# Antibody substitutions against the exodeoxyribonuclease 7 small subunit

The target is the exodeoxyribonuclease 7 small subunit: MRAPKSFEDGMARLETILSQMQSEETTLSESVKLYAEAASLMEYCHAALEKASLQMEEIDAARSEKADPEAEE

The starting antibody Fv, with heavy chain (HC) and light chain (LC) each numbered sequentially: VH: EVQLVQSGAEVKKPGESLKISCKGSGYSFTLGLLGWVRQMPGKGLEWMGMILLVPSETYYSEKFKVQVTISADKSISTAYLQWSSLKASDTAMYYCARTLYFWGEIDDYWGQGTLVTVSS VL: DIVMTQTPLSLSVTPGQPASISCRSSQSLVDSRGINELHWYLQKPGQSPQLLIYEASNRASGVPDRFSGSGSGTDFTLKISRVEAEDVGVYYCMQDLQLPGTFGQGTKVEIK

Predicted starting complex, target first:
């Protein structure tokens, strides 16, 4: 039914959409729908990257708590 | 949950301007397509046009191209249908509809409609 | 513009009996991917339209399985296997293969 969603799956679908838009048989209406799906996929990929960035901030905060701040002075 | 809430009913005179709205919630406003559909009293559905927000492009039926303007304000998640000079023949129910495309599936959502009455 | 023609325009059905609505397009609705860009909507009395079937044969979310769509190219059919009171309203076929999208005239379904 639905493939697992991941950043890599999103990028692969976007590449497929780009290929479909380059077909001479693709109509204006089809192109509009493909752009709409691409926007959905880009939002998904952006959210995935944002989630990863927040996880990195948590790791950095944990490392700062473990790090000896006095060592830098 | 996805919702589209349209502005309230309007009673206008010929020659007046009008801007009706369609506010989206429960989804990212820039996703999918947002279209406008007219239904004259006792008649069927007519596609008027649509807006694709990324990239920002509008598409009109030739019948409506010079009669209305479709626009959006992304900052308040709202789309608009606008007349500069109403005619009695513009009396109709107007629906906004949002189509989301995701992984080969289609989700479709409609506003409750805005009744526009234009009479002298 | 692609012309969409529905038959019948009105249908009176005994509850529990099947119903069938035909839609014909003035040209093929098959897109470059081989998909039929033909959709079915229902407008119940006093309500906004709702999507029933997309791409000729796929049921939209929440649509009961008594609704089915079939056909390809220029000839399409919507079937209701057993009509219920809640199924009354006007049914429209619609194409969006080309802009502008176009609707059929509608088929009013009533209970006898």
């Amino acid at each position: 039914m639905r493939a697992p969603k991941s950043f890599e799956d999103g990028m692969a679908r976007l590449e497929t959409i780009l290929s479909q838009m380059q077909s001479e048989e693709t109509t204006l209406s089809e192109s509009v729908k493909l752009y709409a799906e691409a926007a959905s996929l880009m939002e998904y990929c952006h959210a995935a990257l944002e989630k990863a960035s927040l996880q990195m901030e948590e790791i950095d905060a944990a490392r700062s708590e473990k790090a000896d701040p006095e060592a830098e002075e | 949950e996805v919702q589209l809430v349209q502005s309230g009913a309007e009673v206008k005179k010929p020659g007046e301007s009008l801007k009706i709205s369609c506010k989206g919630s429960g989804y990212s406003f820039t996703l999918g397509l947002l279209g406008w559909v007219r239904q004259m009293p006792g008649k069927g559905l007519e596609w008027m046009g649509m807006i694709l927000l990324v990239p920002s492009e509008t598409y009109y039926s030739e019948k409506f191209k010079v009669q209305v303007t479709i626009s959006a304000d992304k900052s308040i998640s709202t789309a608009y249908l606008q007349w500069s000079s109403l005619k009695a023949s513009d009396t109709a129910m107007y629906y906004c509809a949002r189509t989301l495309y995701f992984w080969g599936e289609i989700d479709d959502y409609w506003g409750q409609g805005t009744l526009v009455t234009v009479s002298s | 513009d692609i012309v969409m023609t529905q038959t019948p325009l009105s249908l009176s059905v005994t509850p529990g009996q099947p119903a069938s609505i035909s839609c014909r397009s003035s040209q093929s609705l098959v897109d470059s991917r081989g998909i039929n860009e033909l959709h079915w909507y229902l407008q119940k009395p006093g309500q906004s339209p709702q999507l029933l079937i997309y791409e000729a044969s796929n049921r939209a979310s929440g649509v009961p399985d008594r609704f089915s769509g079939s056909g390809s190219g220029t000839d399409f059919t919507l079937k209701i296997s057993r009509v219920e009171a809640e199924d009354v309203g006007v049914y429209y076929c619609m194409q969006d293969l080309q802009l502008p999208g176009t609707f059929g005239q509608g088929t009013k379904v009533e209970i006898k």

All structures and binding outcomes here are computational predictions, and none has been measured.

## Trial 1: HC Pro55Leu

With HC Pro55Leu, predicted affinity rises sharply, and the variant becomes the incumbent. Both side chains rest against target Tyr35 from CDR-H2. After the substitution, neighbouring HC Val54 also reaches target Tyr35 and Ala39, and HC Phe102 meets target Arg2. Removing proline's backbone constraint may let the loop settle more closely against this nonpolar stretch of helix.

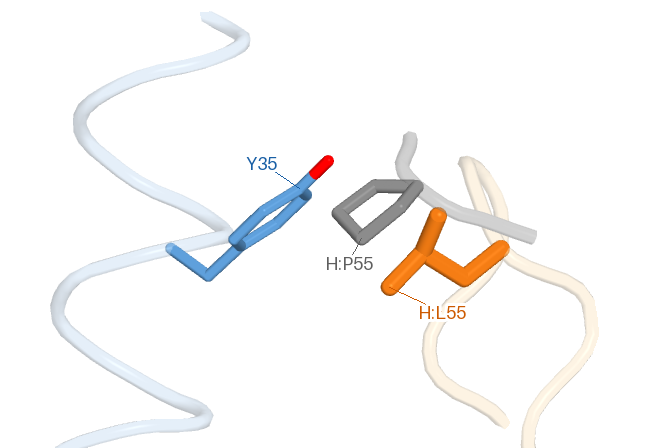
HC Pro55Leu beside target Tyr35, with the old side chain gray, the new one orange and the target residue blue. The close-ups each come from a single predicted structure, whose polar contacts are dashed; the text goes by what most predictions agree on, which may be fewer bonds.

## Trial 2: HC Ser28Asn

HC Ser28Asn comes out behind in the prediction and is dropped. Asparagine preserves the hydrogen bond from this CDR-H1 position to target Glu43. Elsewhere, HC Trp103 gains target Arg2, but HC Leu31, Leu33 and Leu100 lose target Glu43, Ala36 and Met1, respectively. The cost may lie in this looser packing.

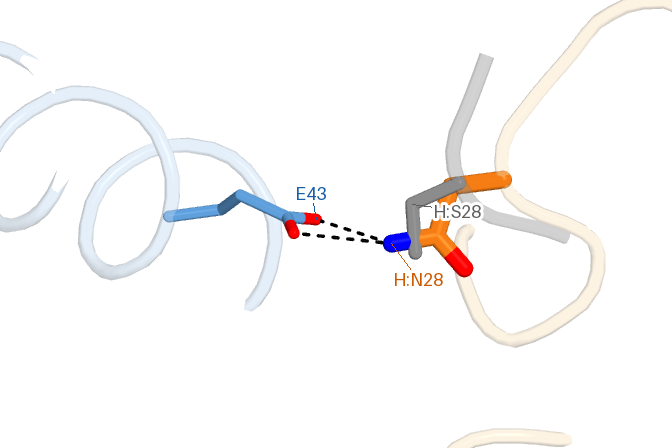
HC Ser28Asn beside target Glu43.

## Trial 3: LC Tyr54Asn

LC Tyr54Asn gives a much poorer predicted binder, and the incumbent stands. Neither residue at this framework position contacts the target consistently. CDR-H3 shifts its contacts, however: HC Leu100, Phe102 and Trp103 lose target Met1, Arg2 and Asp9, respectively, while HC Gly104 gains a backbone hydrogen bond with target Met1. The tyrosine may support that loop indirectly.

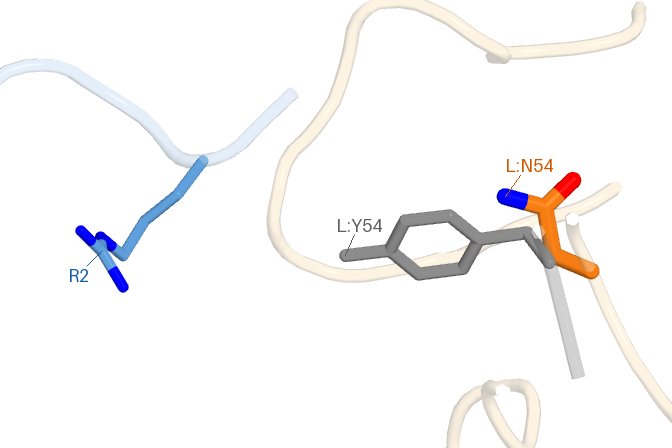
LC Tyr54Asn, shown with target Arg2.

## Trial 4: HC Trp103Leu + LC Asp31Asn

HC Trp103Leu + LC Asp31Asn comes out ahead in the prediction, and both substitutions are carried forward. In CDR-H3, leucine keeps the contacts with target Asp9 and Arg13 and the backbone hydrogen bond to target Glu37, while exchanging target Ala3 and Pro4 for Leu41. HC Phe102 loses target Arg2.

In CDR-L1, asparagine still lies against target Glu30 but no longer confronts it with a negative charge. Reduced repulsion and a better hydrophobic fit are both plausible, and this trial cannot separate them.

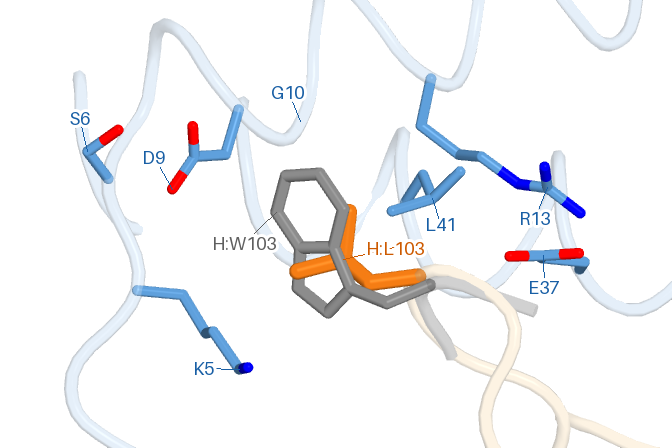
HC Trp103Leu among target residues including Asp9, Arg13, Glu37 and Leu41.

## Trial 5: HC Tyr27Phe + LC Leu99Lys

Predicted affinity falls steeply with HC Tyr27Phe + LC Leu99Lys, so neither is kept. In the incumbent, HC Tyr27 in CDR-H1 has no stable target contact, whereas LC Leu99 in CDR-L3 sits against target Leu28 and Ser29. The variant cannot be placed reliably on the target. A charge beside target Leu28 is a reasonable suspect, though the HC substitution may contribute.

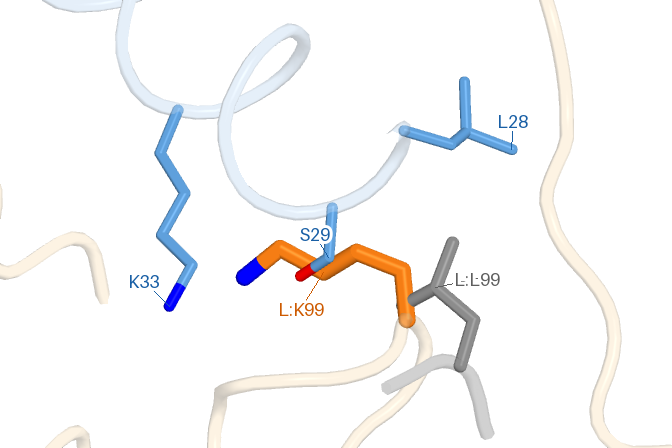
LC Leu99Lys laid onto the earlier design's pose, with target Leu28, Ser29 and Lys33.

## Trial 6: HC Tyr101Asn + HC Gly104His

HC Tyr101Asn + HC Gly104His finishes far behind in the prediction and is set aside. In CDR-H3, the tyrosine's packing across target Lys33, Ala36 and Glu37 gives way to a backbone hydrogen bond with target Met1. Histidine finds no lasting partner, and the backbone bonds from HC positions 103 and 104 to target Glu37 disappear. Either substitution could have unseated the loop.

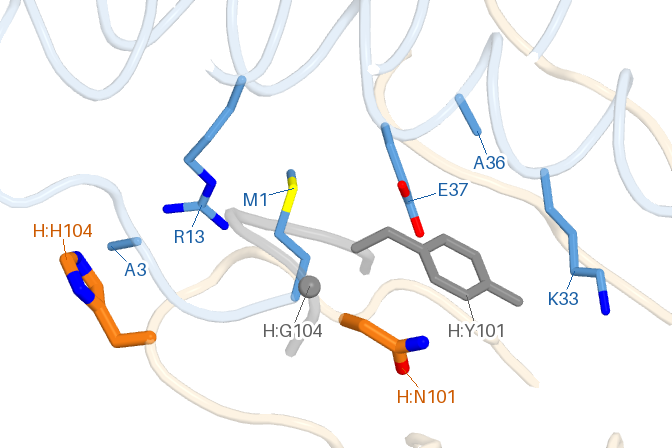
HC Tyr101Asn + HC Gly104His, with target residues including Met1, Lys33, Ala36 and Glu37.

## Trial 7: HC Leu55Met + HC Leu100Phe

HC Leu55Met + HC Leu100Phe leaves predicted affinity about the same, and the incumbent stays. Methionine takes over the contact with target Tyr35, as might be expected of another flexible nonpolar side chain. In CDR-H3, phenylalanine reaches target Ser40 where leucine had no regular contact, but the pair shows no net benefit.

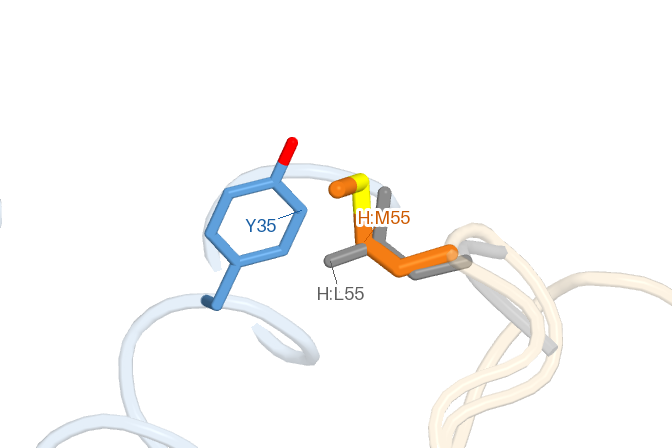
HC Leu55Met beside target Tyr35.

## Trial 8: HC Tyr101Arg

HC Tyr101Arg makes a far poorer predicted binder and is discarded. Arginine still lies along target Lys33 and Glu37, but it loses target Ala36 and brings a positive charge close to that lysine. Repulsion and the loss of the ring's flat surface probably outweigh a new contact between HC Leu33 and target Lys33.

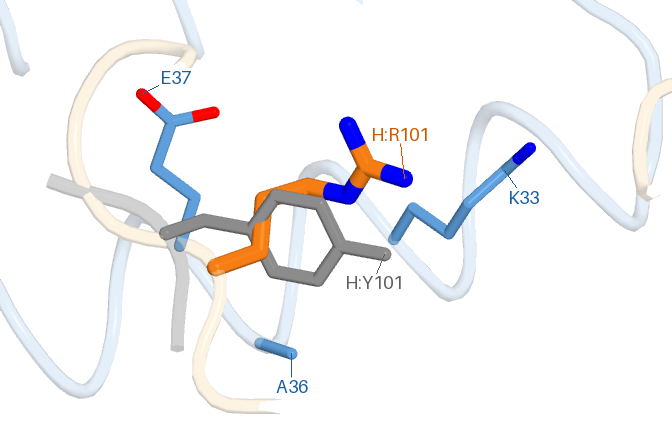
HC Tyr101Arg with target Lys33, Ala36 and Glu37.

## Trial 9: HC Ser28Thr

The prediction puts HC Ser28Thr level with the incumbent, which is retained. Serine only grazes target Glu43 in the current design, while threonine both hydrogen-bonds to it and rests against it. Such a bond may yield little because both partners must give up interactions with water to form it.

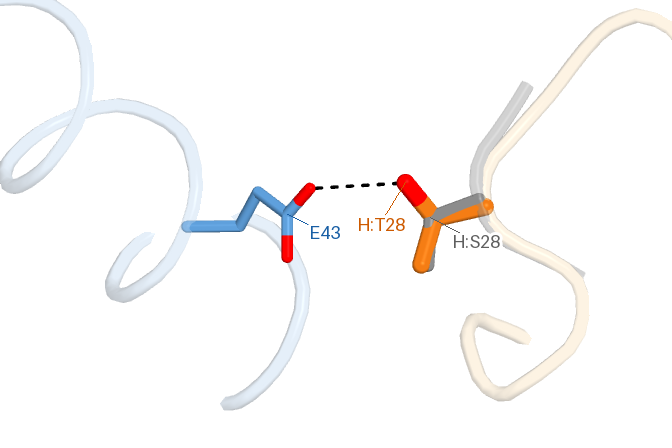
HC Ser28Thr beside target Glu43.

## Trial 10: HC Gly104Ile

With HC Gly104Ile, predicted affinity falls a long way, and glycine stays. Isoleucine merely brushes target Ala3. HC positions 103 and 104 lose their backbone hydrogen bonds to target Glu37, and HC Phe102 parts from target Leu41 and Tyr44. Glycine probably permits a close approach or backbone turn that bulky residues cannot, consistent with the histidine variant in trial 6.

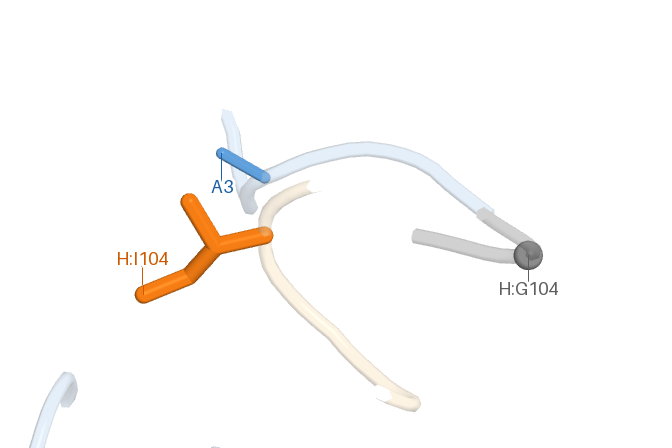
HC Gly104Ile near target Ala3, with the old binder laid onto the new pose.

## Trial 11: HC Leu55Phe + LC Glu37Gln

Predicted affinity hardly moves with HC Leu55Phe + LC Glu37Gln, and the pair is not adopted. Phenylalanine maintains the contact with target Tyr35. In CDR-L1, glutamine replaces a salt bridge to target Lys33 with a hydrogen bond. A neutral partner may suffice because LC Asp96 also pairs with that lysine, although the two substitutions could be offsetting each other.

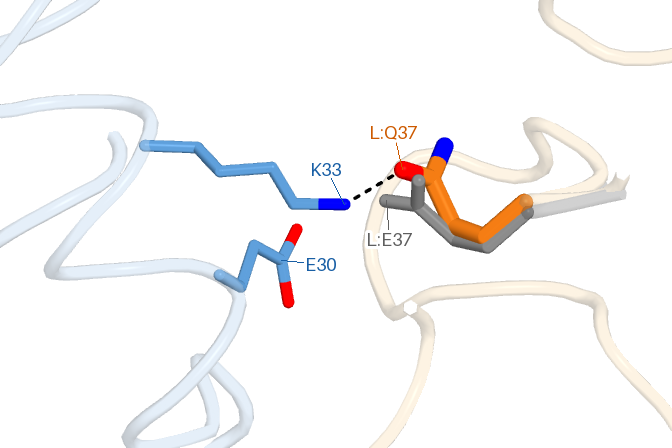
LC Glu37Gln with target Glu30 and Lys33.

## Trial 12: HC Tyr101Phe

HC Tyr101Phe comes out far behind in the prediction, so tyrosine remains. Its broad contact with target Lys33, Ala36 and Glu37 shrinks to a glancing one with the lysine. HC Phe102 also loses target Leu41 and Tyr44, and HC Leu103 loses target Arg13. Since only a hydroxyl is removed, that group may help position the loop, though the contacts identify no hydrogen-bond partner for it.

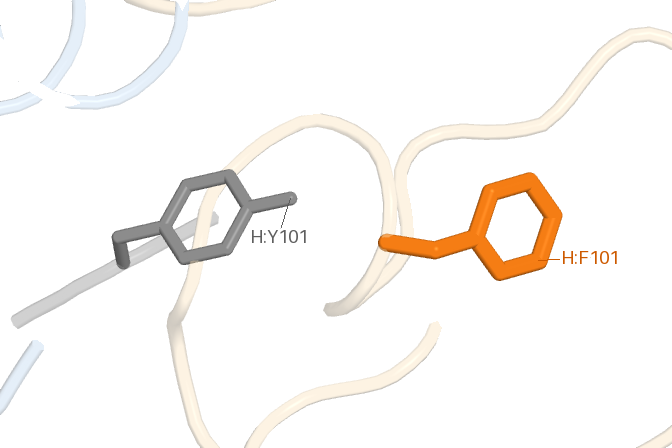
HC Tyr101Phe with the old binder laid onto the new pose and no target residue near enough to draw.

## Trial 13: HC Leu103Ala

HC Leu103Ala is a poorer predicted binder and is not kept. Leucine contacts target Asp9, Arg13 and Leu41 and bonds through its backbone to target Glu37, whereas alanine only skims target Arg13 and Glu37. A methyl group seems too small to fill this site and steady the backbone, as leucine and tryptophan appear to do.

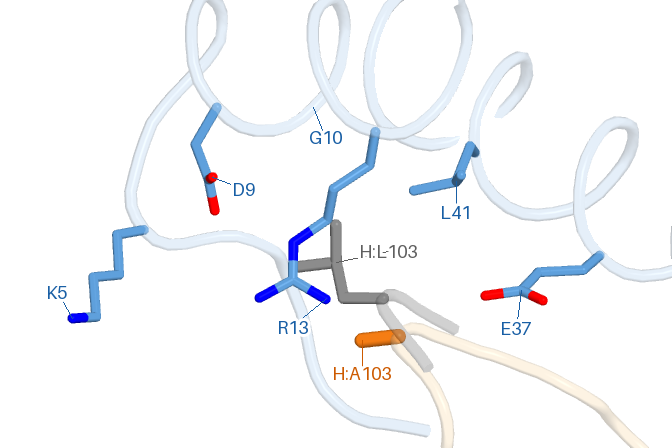
HC Leu103Ala among target residues including Asp9, Arg13, Glu37 and Leu41.

## Trial 14: HC Phe102Trp

HC Phe102Trp roughly ties in the prediction, leaving the incumbent in place. Tryptophan keeps this CDR-H3 position against target Ser40, Leu41 and Tyr44, adds target Met1 and Pro4, and hydrogen-bonds to the backbone of target Arg2. HC Leu103 meanwhile trades target Leu41 for Arg2. The added contacts involve the target's N-terminus, which may be too mobile to repay them.

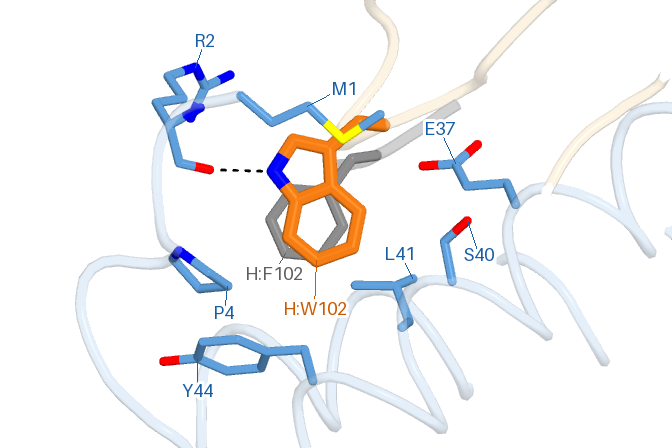
HC Phe102Trp with target residues including Met1, Arg2, Pro4, Ser40, Leu41 and Tyr44.

## Trial 15: HC Leu33Pro

Predicted affinity falls sharply with HC Leu33Pro, and the incumbent holds. This CDR-H1 leucine covers target Val32 and Ala36, a nonpolar patch on successive helical turns. No dependable binding arrangement emerges for the variant. Proline has a shorter reach and lacks a backbone amide hydrogen, so it may both uncover the patch and distort the antibody locally.

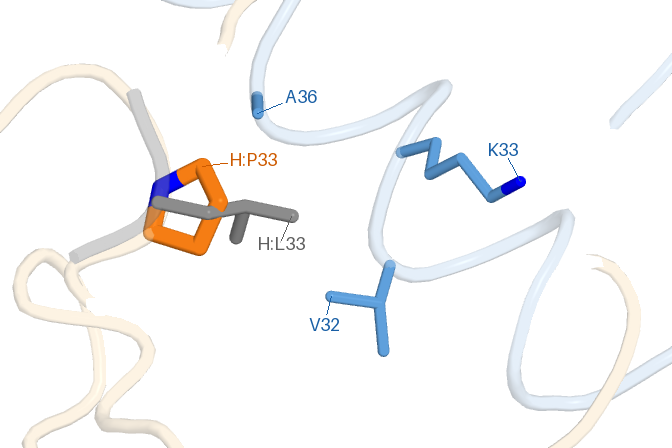
HC Leu33Pro laid onto the earlier design's pose, with target Val32, Lys33 and Ala36.

## Trial 16: LC Arg33Phe

LC Arg33Phe is a better predicted binder and becomes the incumbent. In CDR-L1, arginine touches target Gln20 and forms a salt bridge with target Glu30, but sits near the like charge of target Arg13. Phenylalanine gives up both charge interactions and nestles against target Gln20, Thr26, Glu30 and Leu34. Next door, LC Ser32 switches from packing against target Glu25 to hydrogen-bonding with its backbone. Broader packing and relief of repulsion plausibly outweigh the lost bridge.

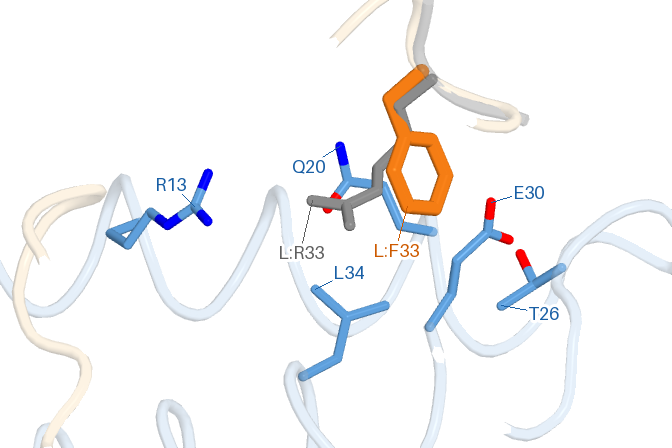
LC Arg33Phe with target Arg13, Gln20, Thr26, Glu30 and Leu34.

## Trial 17: HC Asp108Val + LC Phe33Arg

HC Asp108Val + LC Phe33Arg comes out about even in the prediction, and the incumbent is unchanged. Arginine recovers its salt bridge with target Glu30 and its proximity to target Arg13. Neither residue at HC position 108, in CDR-H3, holds a target contact. Valine may compensate indirectly for the reversal, or phenylalanine's advantage may be less secure than trial 16 suggests; the contacts do not settle this.

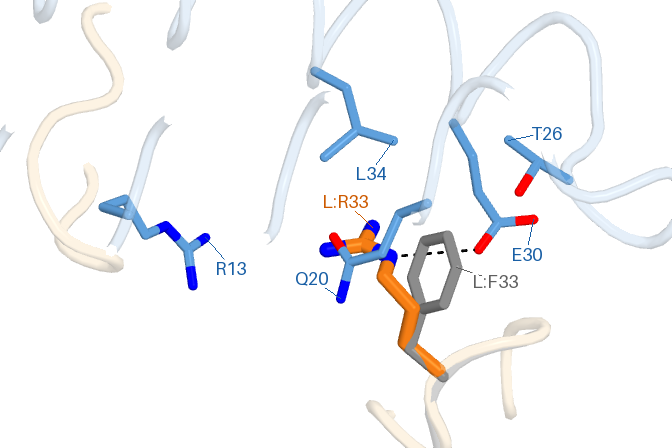
LC Phe33Arg with target Arg13, Gln20, Thr26, Glu30 and Leu34.

## The final design

The best design overall is that of trial 16, carrying HC Pro55Leu + HC Trp103Leu + LC Asp31Asn + LC Arg33Phe. It is a far better predicted binder than the start, and its interface is modelled with moderate confidence.

Its sequence: VH: EVQLVQSGAEVKKPGESLKISCKGSGYSFTLGLLGWVRQMPGKGLEWMGMILLVLSETYYSEKFKVQVTISADKSISTAYLQWSSLKASDTAMYYCARTLYFLGEIDDYWGQGTLVTVSS VL: DIVMTQTPLSLSVTPGQPASISCRSSQSLVNSFGINELHWYLQKPGQSPQLLIYEASNRASGVPDRFSGSGSGTDFTLKISRVEAEDVGVYYCMQDLQLPGTFGQGTKVEIK

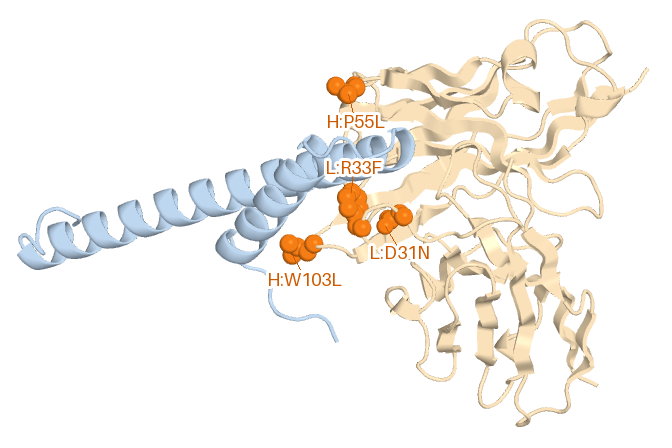
The whole final complex, with the target pale blue, the binder pale orange and side chains that differ from the start as orange spheres.

## What the predictions favor

Along the helical face formed by target Leu28, Val32, Tyr35, Ala36 and Ala39, the predictions favor hydrophobic cover. HC Leu31, Leu33, Leu52, Val54, Leu55 and Tyr59 supply it, together with LC Leu99. HC position 55 does much better with leucine than proline and appears to accept methionine or phenylalanine, each tried only in a pair.

In CDR-H3, the preferred pattern is tyrosine with its hydroxyl at HC 101, an aromatic ring at HC 102, a substantial nonpolar side chain such as leucine at HC 103, and glycine at HC 104. This arrangement covers target Leu41 and Tyr44 and offers backbone hydrogen bonds to target Glu37.

Around target Glu30, the favored design presents neutral residues: LC Asn31, Ser32 and, with some uncertainty, Phe33. Target Lys33 is met by acidic LC Glu37 and Asp96, though glutamine may serve in place of the former. LC Tyr54 is worth preserving despite its lack of steady target contact.

The predictions disfavor proline at HC 33 or 55, asparagine at HC 28, arginine or phenylalanine at HC 101, alanine at HC 103, bulk at HC 104 and possibly lysine at LC 99. Extra contacts with target Glu43 or the N-terminus bring no clear predicted gain on their own.